Editing a minibinder against an M50 family metallopeptidase

The binder covered a long stretch of an M50 family metallopeptidase from Saccharopolyspora: the edge of a sheet, the helices beside it and a further helical patch. The structures and binding effects described here were all predicted by computation, and none was measured.

Target sequence: MSHYDPSNTDLDPDLLRIAAHEAGHAIVGVLNGGEVHEIKIYPASEGYAGVTRIKFADELLNELLIGLCAGHEAETLWSMRHLGYSRSKAFRSTKDGCHTDMALVRKYRRRDDNALTETAARGRAHSLLIQHWPRVERLTDRLACARRLTTAGV

Starting binder, 63 residues: MEDDDEEDELEPVVSRSKVTERRERDPDTGKRSVWVTYKNTYRFRRRYTRRERERVRRERERR

The two are predicted to dock like this:
Amino acid sequence: MSHYDPSNTDLDPDLLRIAAHEAGHAIVGVLNGGEVHEIKIYPASEGYAGVTRIKFADELLNELLIGLCAGHEAETLWSMRHLGYSRSKAFRSTKDGCHTDMALVRKYRRRDDNALTETAARGRAHSLLIQHWPRVERLTDRLACARRLTTAGV
Amino acid sequence: MEDDDEEDELEPVVSRSKVTERRERDPDTGKRSVWVTYKNTYRFRRRYTRRERERVRRERERR
Repeated sequence: MSHYDPSNTDLDPDLLRIAAHEAGHAIVGVLNGGEVHEIKIYPASEGYAGVTRIKFADELLNELLIGLCAGHEAETLWSMRHLGYSRSKAFRSTKDGCHTDMALVRKYRRRDDNALTETAARGRAHSLLIQHWPRVERLTDRLACARRLTTAGV
Repeated sequence: MEDDDEEDELEPVVSRSKVTERRERDPDTGKRSVWVTYKNTYRFRRRYTRRERERVRRERERR
């Protein structure tokens, strides 16, 4: 927070978008009893890579599933608010970033009748993100500036 | 007033995601948990327009 300077306008929207993805995982994870240990962004070939590491107790399966949906949902919401995209455009432009996340949600659903469907988990993630959006945005900004945050920074 | 973002072709972000799980059990309590690691790699094929960049700046300033 204190190292962020909003008068410095060189922050890359692509960096902020991926930071929002990771912030979504982290905030929804924490709200649902997950223990966030690390979030980070670093340069990768022609772009960025983002990483979030969360620990869930085994009984928190549905909370884990909701968190899987939260990265793409946060990225979608960020794109709508900050790029002016319609939801359809924002969702389509971010869909590939959640492919394995959604495959895992569907995998657990097939194995456990009590597991949330993809639609239900995504709806729950959306609701949490809307309710806590200012916190998601603050974490997005902090992560984009700091590039790595641990538990105390989340 | 010009609207440059109407003329730009927006390409999808080329991305790859990976989710890994690592299960553990606390040897003292027997409590079981799972570490989830999300990794996403993004390659960006086009630059944002001036209008899009300015919108991001304005929205951040309103927070």

Binder strand 2 paired with the target's sheet, strand 1 lay against neighbouring helices, and the binder's helix covered the patch around target P13 and H82. Every edit was made to the binder and compared with the baseline, the best design up to that point.

Step 1 was Y38->F in strand 2, where tyrosine rested against target H25, T52, I54 and L68. The ranking was about the same. Phenylalanine kept those contacts and the backbone hydrogen bond to T52, suggesting that the hydroxyl added little in this design.

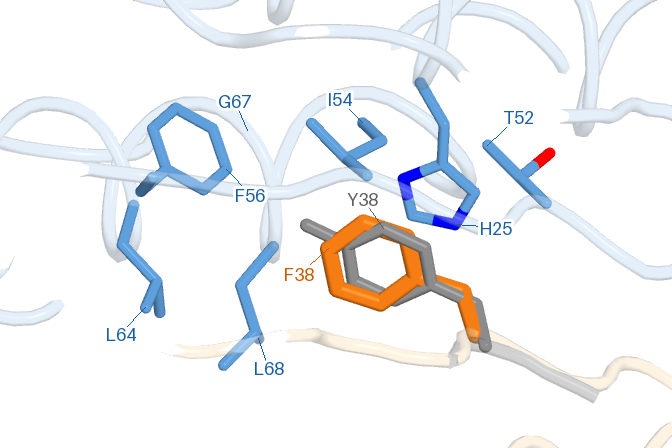
Y38->F among target H25, T52, I54 and L68, with the old side chain gray, the new one orange and target residues blue. Only one of the repeated predictions is pictured each time, with dashes for its possible hydrogen bonds; only those that persist from model to model count as bonds in the text.

Step 2, R32->N, replaced a strand 2 arginine that formed a salt bridge and a backbone hydrogen bond with target D58. The variant ranked lower. Asparagine kept the backbone bond and still touched D58, so the missing charge pair was the likely cost.

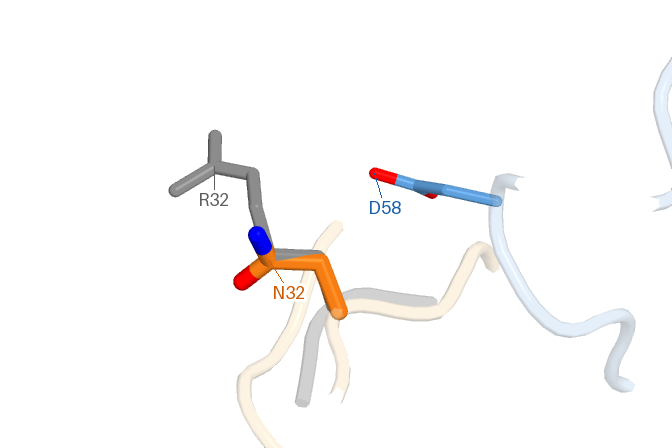
R32->N beside target D58.

In step 3, V56->I enlarged a helix residue nestled against target P13, W78 and H82. The modelled interface was about as good as before. Isoleucine added target L83 but lost a backbone hydrogen bond to H82; the site apparently had room for one more carbon.

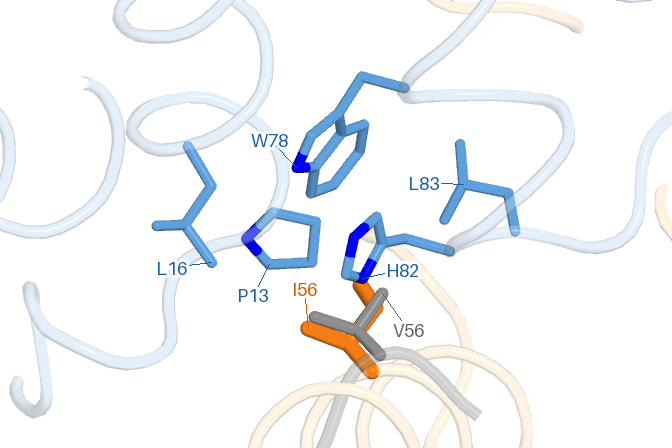
V56->I with target P13, L16, W78, H82 and L83.

Step 4 tried F44->Y in strand 2, where the ring lay against target D14 and the backbone bonded to target E46. The edit was roughly neutral by the score. Tyrosine did the same things, and its hydroxyl found no partner.

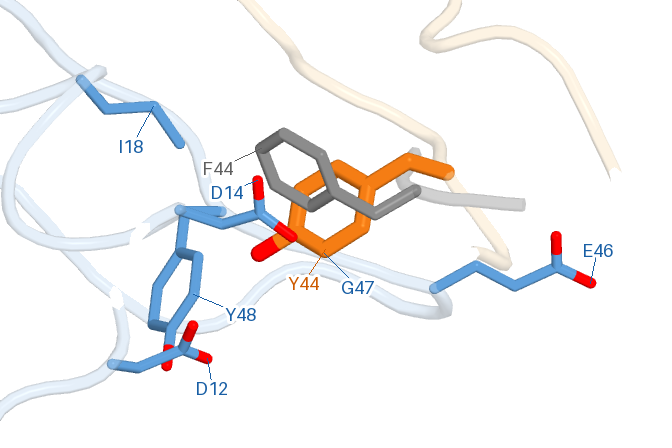
F44->Y near target D14, E46, G47 and Y48.

R60->A, step 5, removed a helix side chain that touched target L16 and paired with target D141. Predicted binding was essentially unchanged. Alanine made no lasting contact, which suggested that this salt bridge was dispensable on its own.

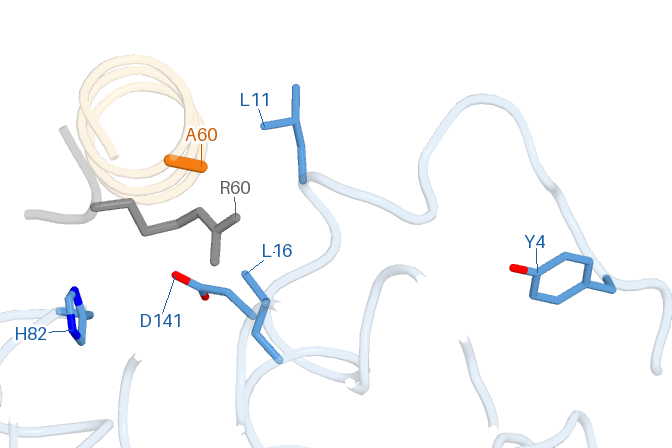
R60->A near target L16, H82 and D141.

Step 6 was E21->N in strand 1. The glutamate lay along target L104 and Y108 and hydrogen-bonded to the latter. The edit was predicted to impair binding. The variant could not be placed reliably, leaving its contacts unknown, but the shorter asparagine may have fallen short of Y108.

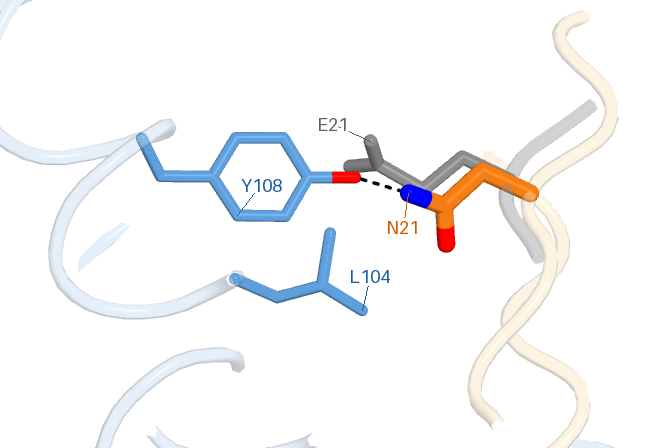
E21->N beside target L104 and Y108.

In step 7, E52->I replaced a helix glutamate hydrogen-bonded to target Y85. The design ranked level with the baseline. Isoleucine only grazed target P13 and L83, and binder R63 lost its salt bridges, so these polar links seemed to matter little.

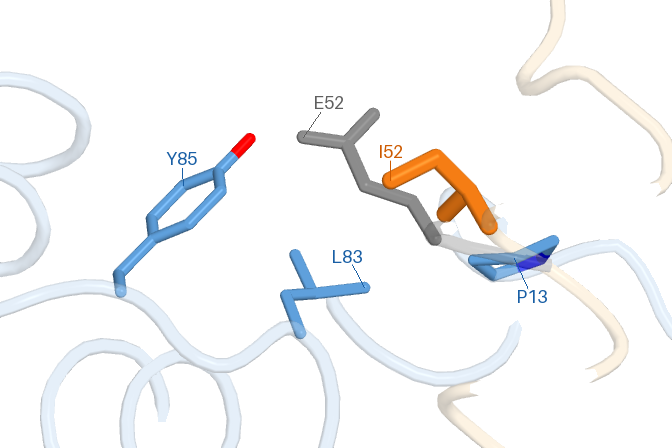
E52->I near target P13, L83 and Y85.

Step 8, R63->A, trimmed the binder's C-terminal residue, which formed salt bridges with target E137 and D141. The ranking hardly moved. Alanine had no persistent partner; charge pairs at an exposed chain end probably gain little over contact with water.

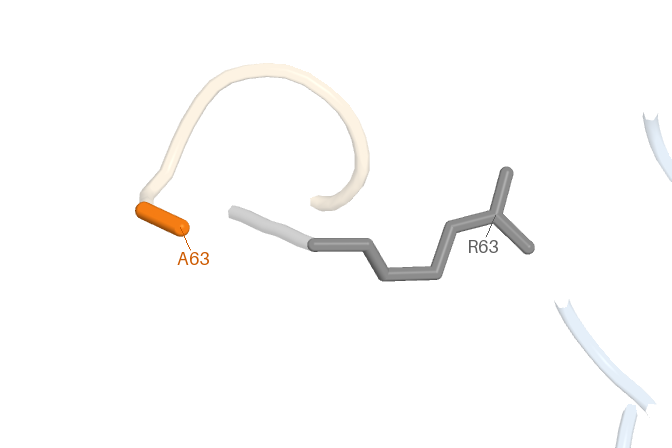
R63->A, with the old binder laid onto the new pose and no target residue near enough to draw.

Step 9 made V36->E in strand 2, where valine sat against target L64 and its backbone bonded to target I54. The modelled interface deteriorated sharply. No trustworthy pose emerged. A carboxylate in this nonpolar spot would probably shed water with no compensating partner, which could disrupt the strand pairing.

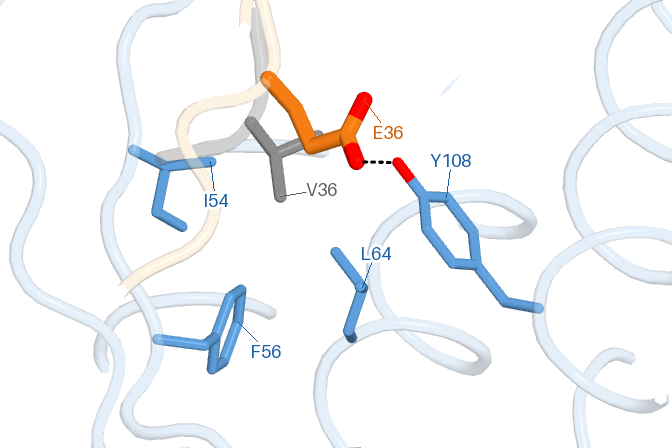
V36->E among target I54, F56, L64 and Y108.

Step 10, R32->E, reversed the charge of the arginine paired with target D58. The variant was inferior by the score. The backbone bond survived, but two negative charges now lay close together, and binder R23 lost its hydrogen bond to target Y108. Together with step 2, this suggested a preference for positive charge here.

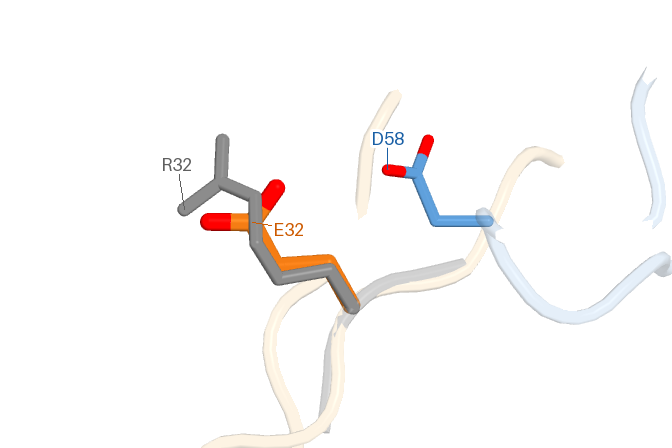
R32->E beside target D58.

In step 11, R63->L put a nonpolar residue in place of the arginine bridging target E137 and D141. Predicted binding stayed about level. Leucine merely brushed D141, consistent with a chain end that contributed little.

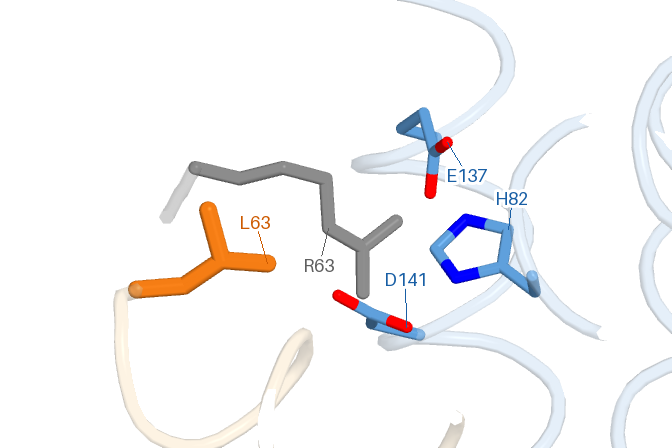
R63->L near target H82, E137 and D141.

Step 12 was V19->K in strand 1, where valine fitted among target L68, T100, D101 and L104. The design ranked worse. Its placement was too uncertain to read contacts from. Despite the nearby aspartate, a long charged side chain probably suited the space between the leucines poorly.

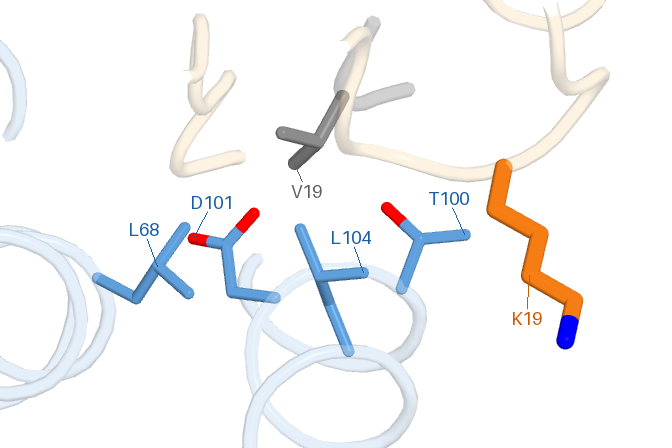
V19->K, with the variant laid onto the earlier design's pose, among target L68, T100, D101 and L104.

F44->S, step 13, removed the ring lying against target D14. The result was comparable by the score. Serine hydrogen-bonded to D14 and kept the backbone bond to target E46. Since tyrosine had also been tolerated, the backbone pairing may have mattered more than the side chain.

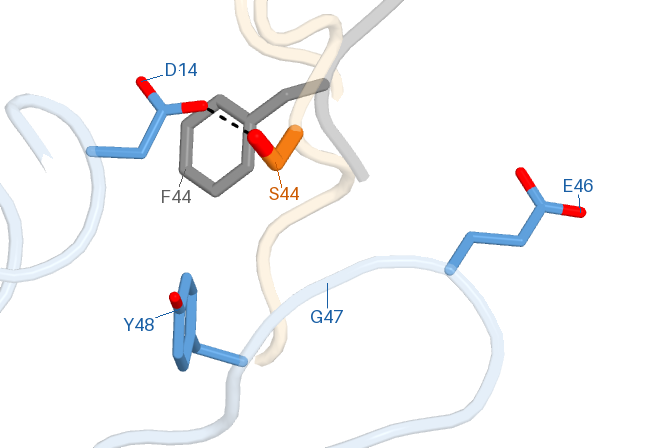
F44->S near target D14, E46, G47 and Y48.

Step 14, E52->G, deleted the side chain that bonded to target Y85. The ranking was much the same. Glycine held no contact, and binder Y48 let go of target P13 and D14. As in step 7, the bond to Y85 appeared expendable.

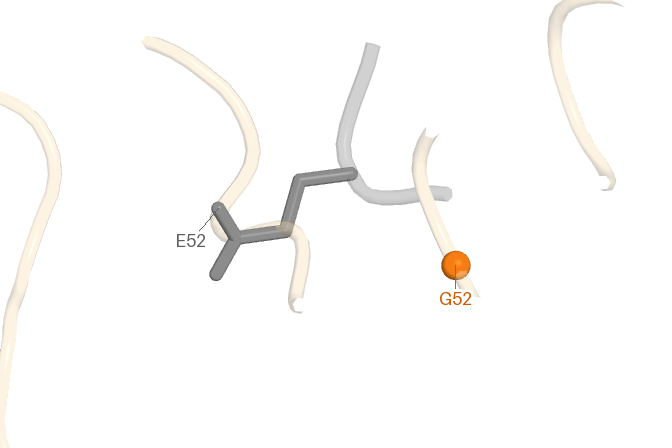
E52->G, with the old binder laid onto the new pose and no target residue near enough to draw.

Step 15 tried W35->S in strand 2, where tryptophan spread over target H37, I54 and K55. The modelled interface held about even. Serine made only glancing contact with I54 and K55, while binder V34 gained target L64. The large ring evidently covered surface without being essential. The starting design remained the baseline.

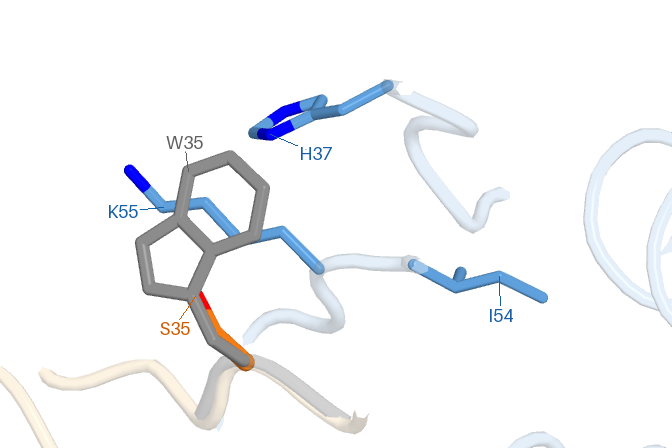
W35->S beside target H37, I54 and K55.

Step 16 was L10->E, in the loop before strand 1, where leucine leaned on target Y85. The variant ranked far higher and became the baseline. The glutamate itself had no stable contact. Elsewhere, binder E11 reached target S93, and binder Y38 gained contact with target G67 and a hydrogen bond to the backbone of target L64, while binder V19, W35 and K39 each lost a contact. A more polar loop may have let the binder settle differently, but the contacts did not clearly explain so large a gain.

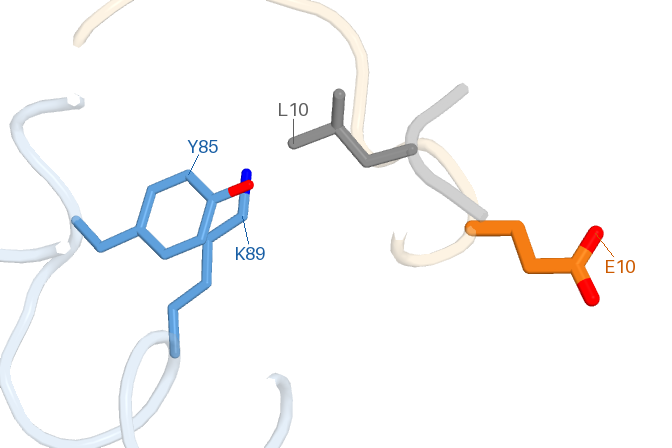
L10->E near target Y85 and K89.

In step 17, E59->A shortened a helix residue lying against target H82. The edit was predicted to improve binding and joined L10->E in the baseline. Alanine still touched H82. Binder V34 gained target L64, and binder Y42 gained target R17 while losing target H21. Alanine favors helices and carries no charge to shield from water; either property might have helped.

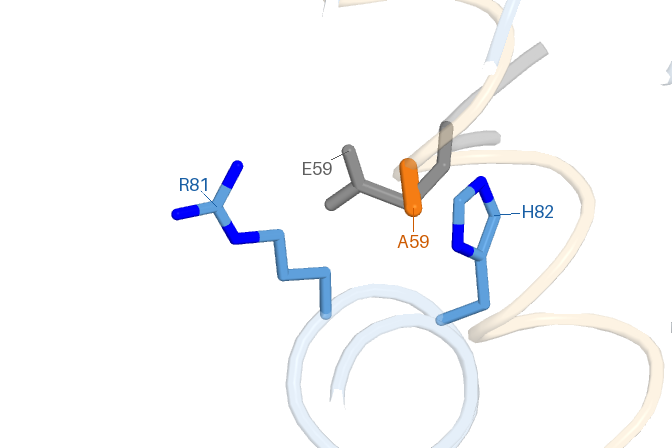
E59->A beside target R81 and H82.

Step 18 made Y42->L in binder strand 2. The tyrosine lay against target R17, I18 and E75 and hydrogen-bonded to E75. The variant ranked far worse and was dropped. Leucine touched target D14, R17 and I18 and kept the backbone bond to target Y48, but no longer reached E75. Binder E11 also lost its links to target R17 and Y85. The ring's reach and its hydroxyl probably mattered, though this edit could not separate them.

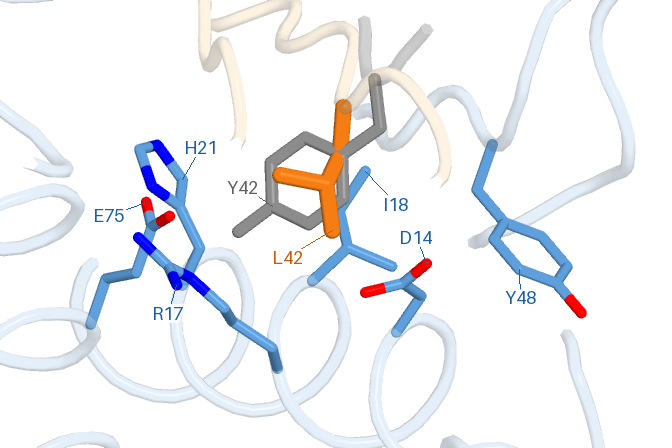
Y42->L among target D14, R17, I18, H21, Y48 and E75.

Step 19, V56->Y, put an aromatic residue where valine met target P13, W78 and H82. It was markedly inferior by the score and was not kept. Tyrosine touched more of the target, adding L16 and L83, but the backbone bond to H82 disappeared and binder R53 lost P13. Isoleucine had given up the same bond without penalty, so the likelier cause was bulk displacing the helix.

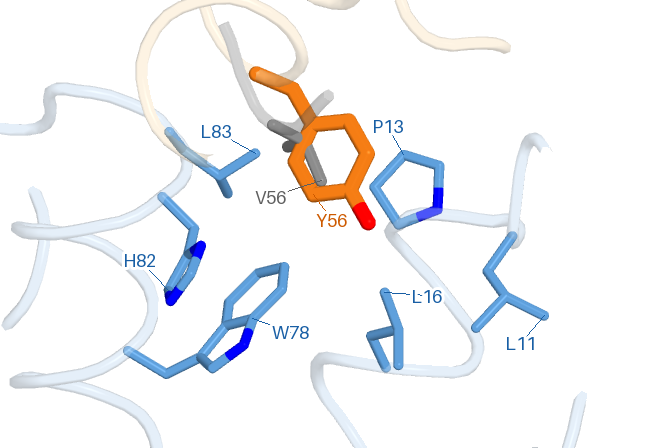
V56->Y among target L11, P13, L16, W78, H82 and L83.

The best design carried L10->E and E59->A. It ranked far higher than the start, and its interface was predicted with confidence.

Final binder: MEDDDEEDEEEPVVSRSKVTERRERDPDTGKRSVWVTYKNTYRFRRRYTRRERERVRRARERR

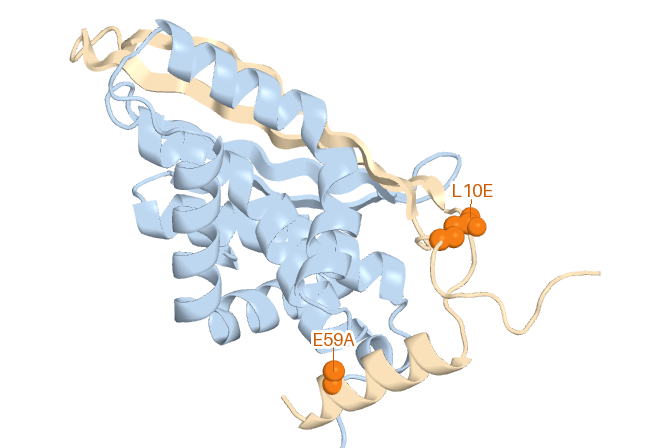
The final complex, with the target pale blue, the binder pale orange and the side chains that differ from the start as orange spheres.

The predictions favored a binder strand paired by its backbone along the target from E46 to D58, supported by a few well-fitted side chains. These were valine at binder 36 against target L64, valine at 19 between target L68 and L104, glutamate at 21 reaching target Y108, and tyrosine at 42 reaching target E75. Arginine was preferred at binder 32, beside target D58, although the final model no longer showed that salt bridge. Either aromatic residue served at binder 38 in the starting design, but the hydroxyl's later bonds to the target backbone were not tested. Against target P13, W78 and H82, binder 56 suited a compact branched side chain such as valine or isoleucine.

The models also preferred glutamate to leucine at binder 10 and alanine to glutamate at 59, while 35, 44, 52, 60 and 63 tolerated the single edits tried. They disfavored glutamate at 36, lysine at 19, asparagine at 21, loss or reversal of the charge at 32, leucine at 42 and a bulky ring at 56.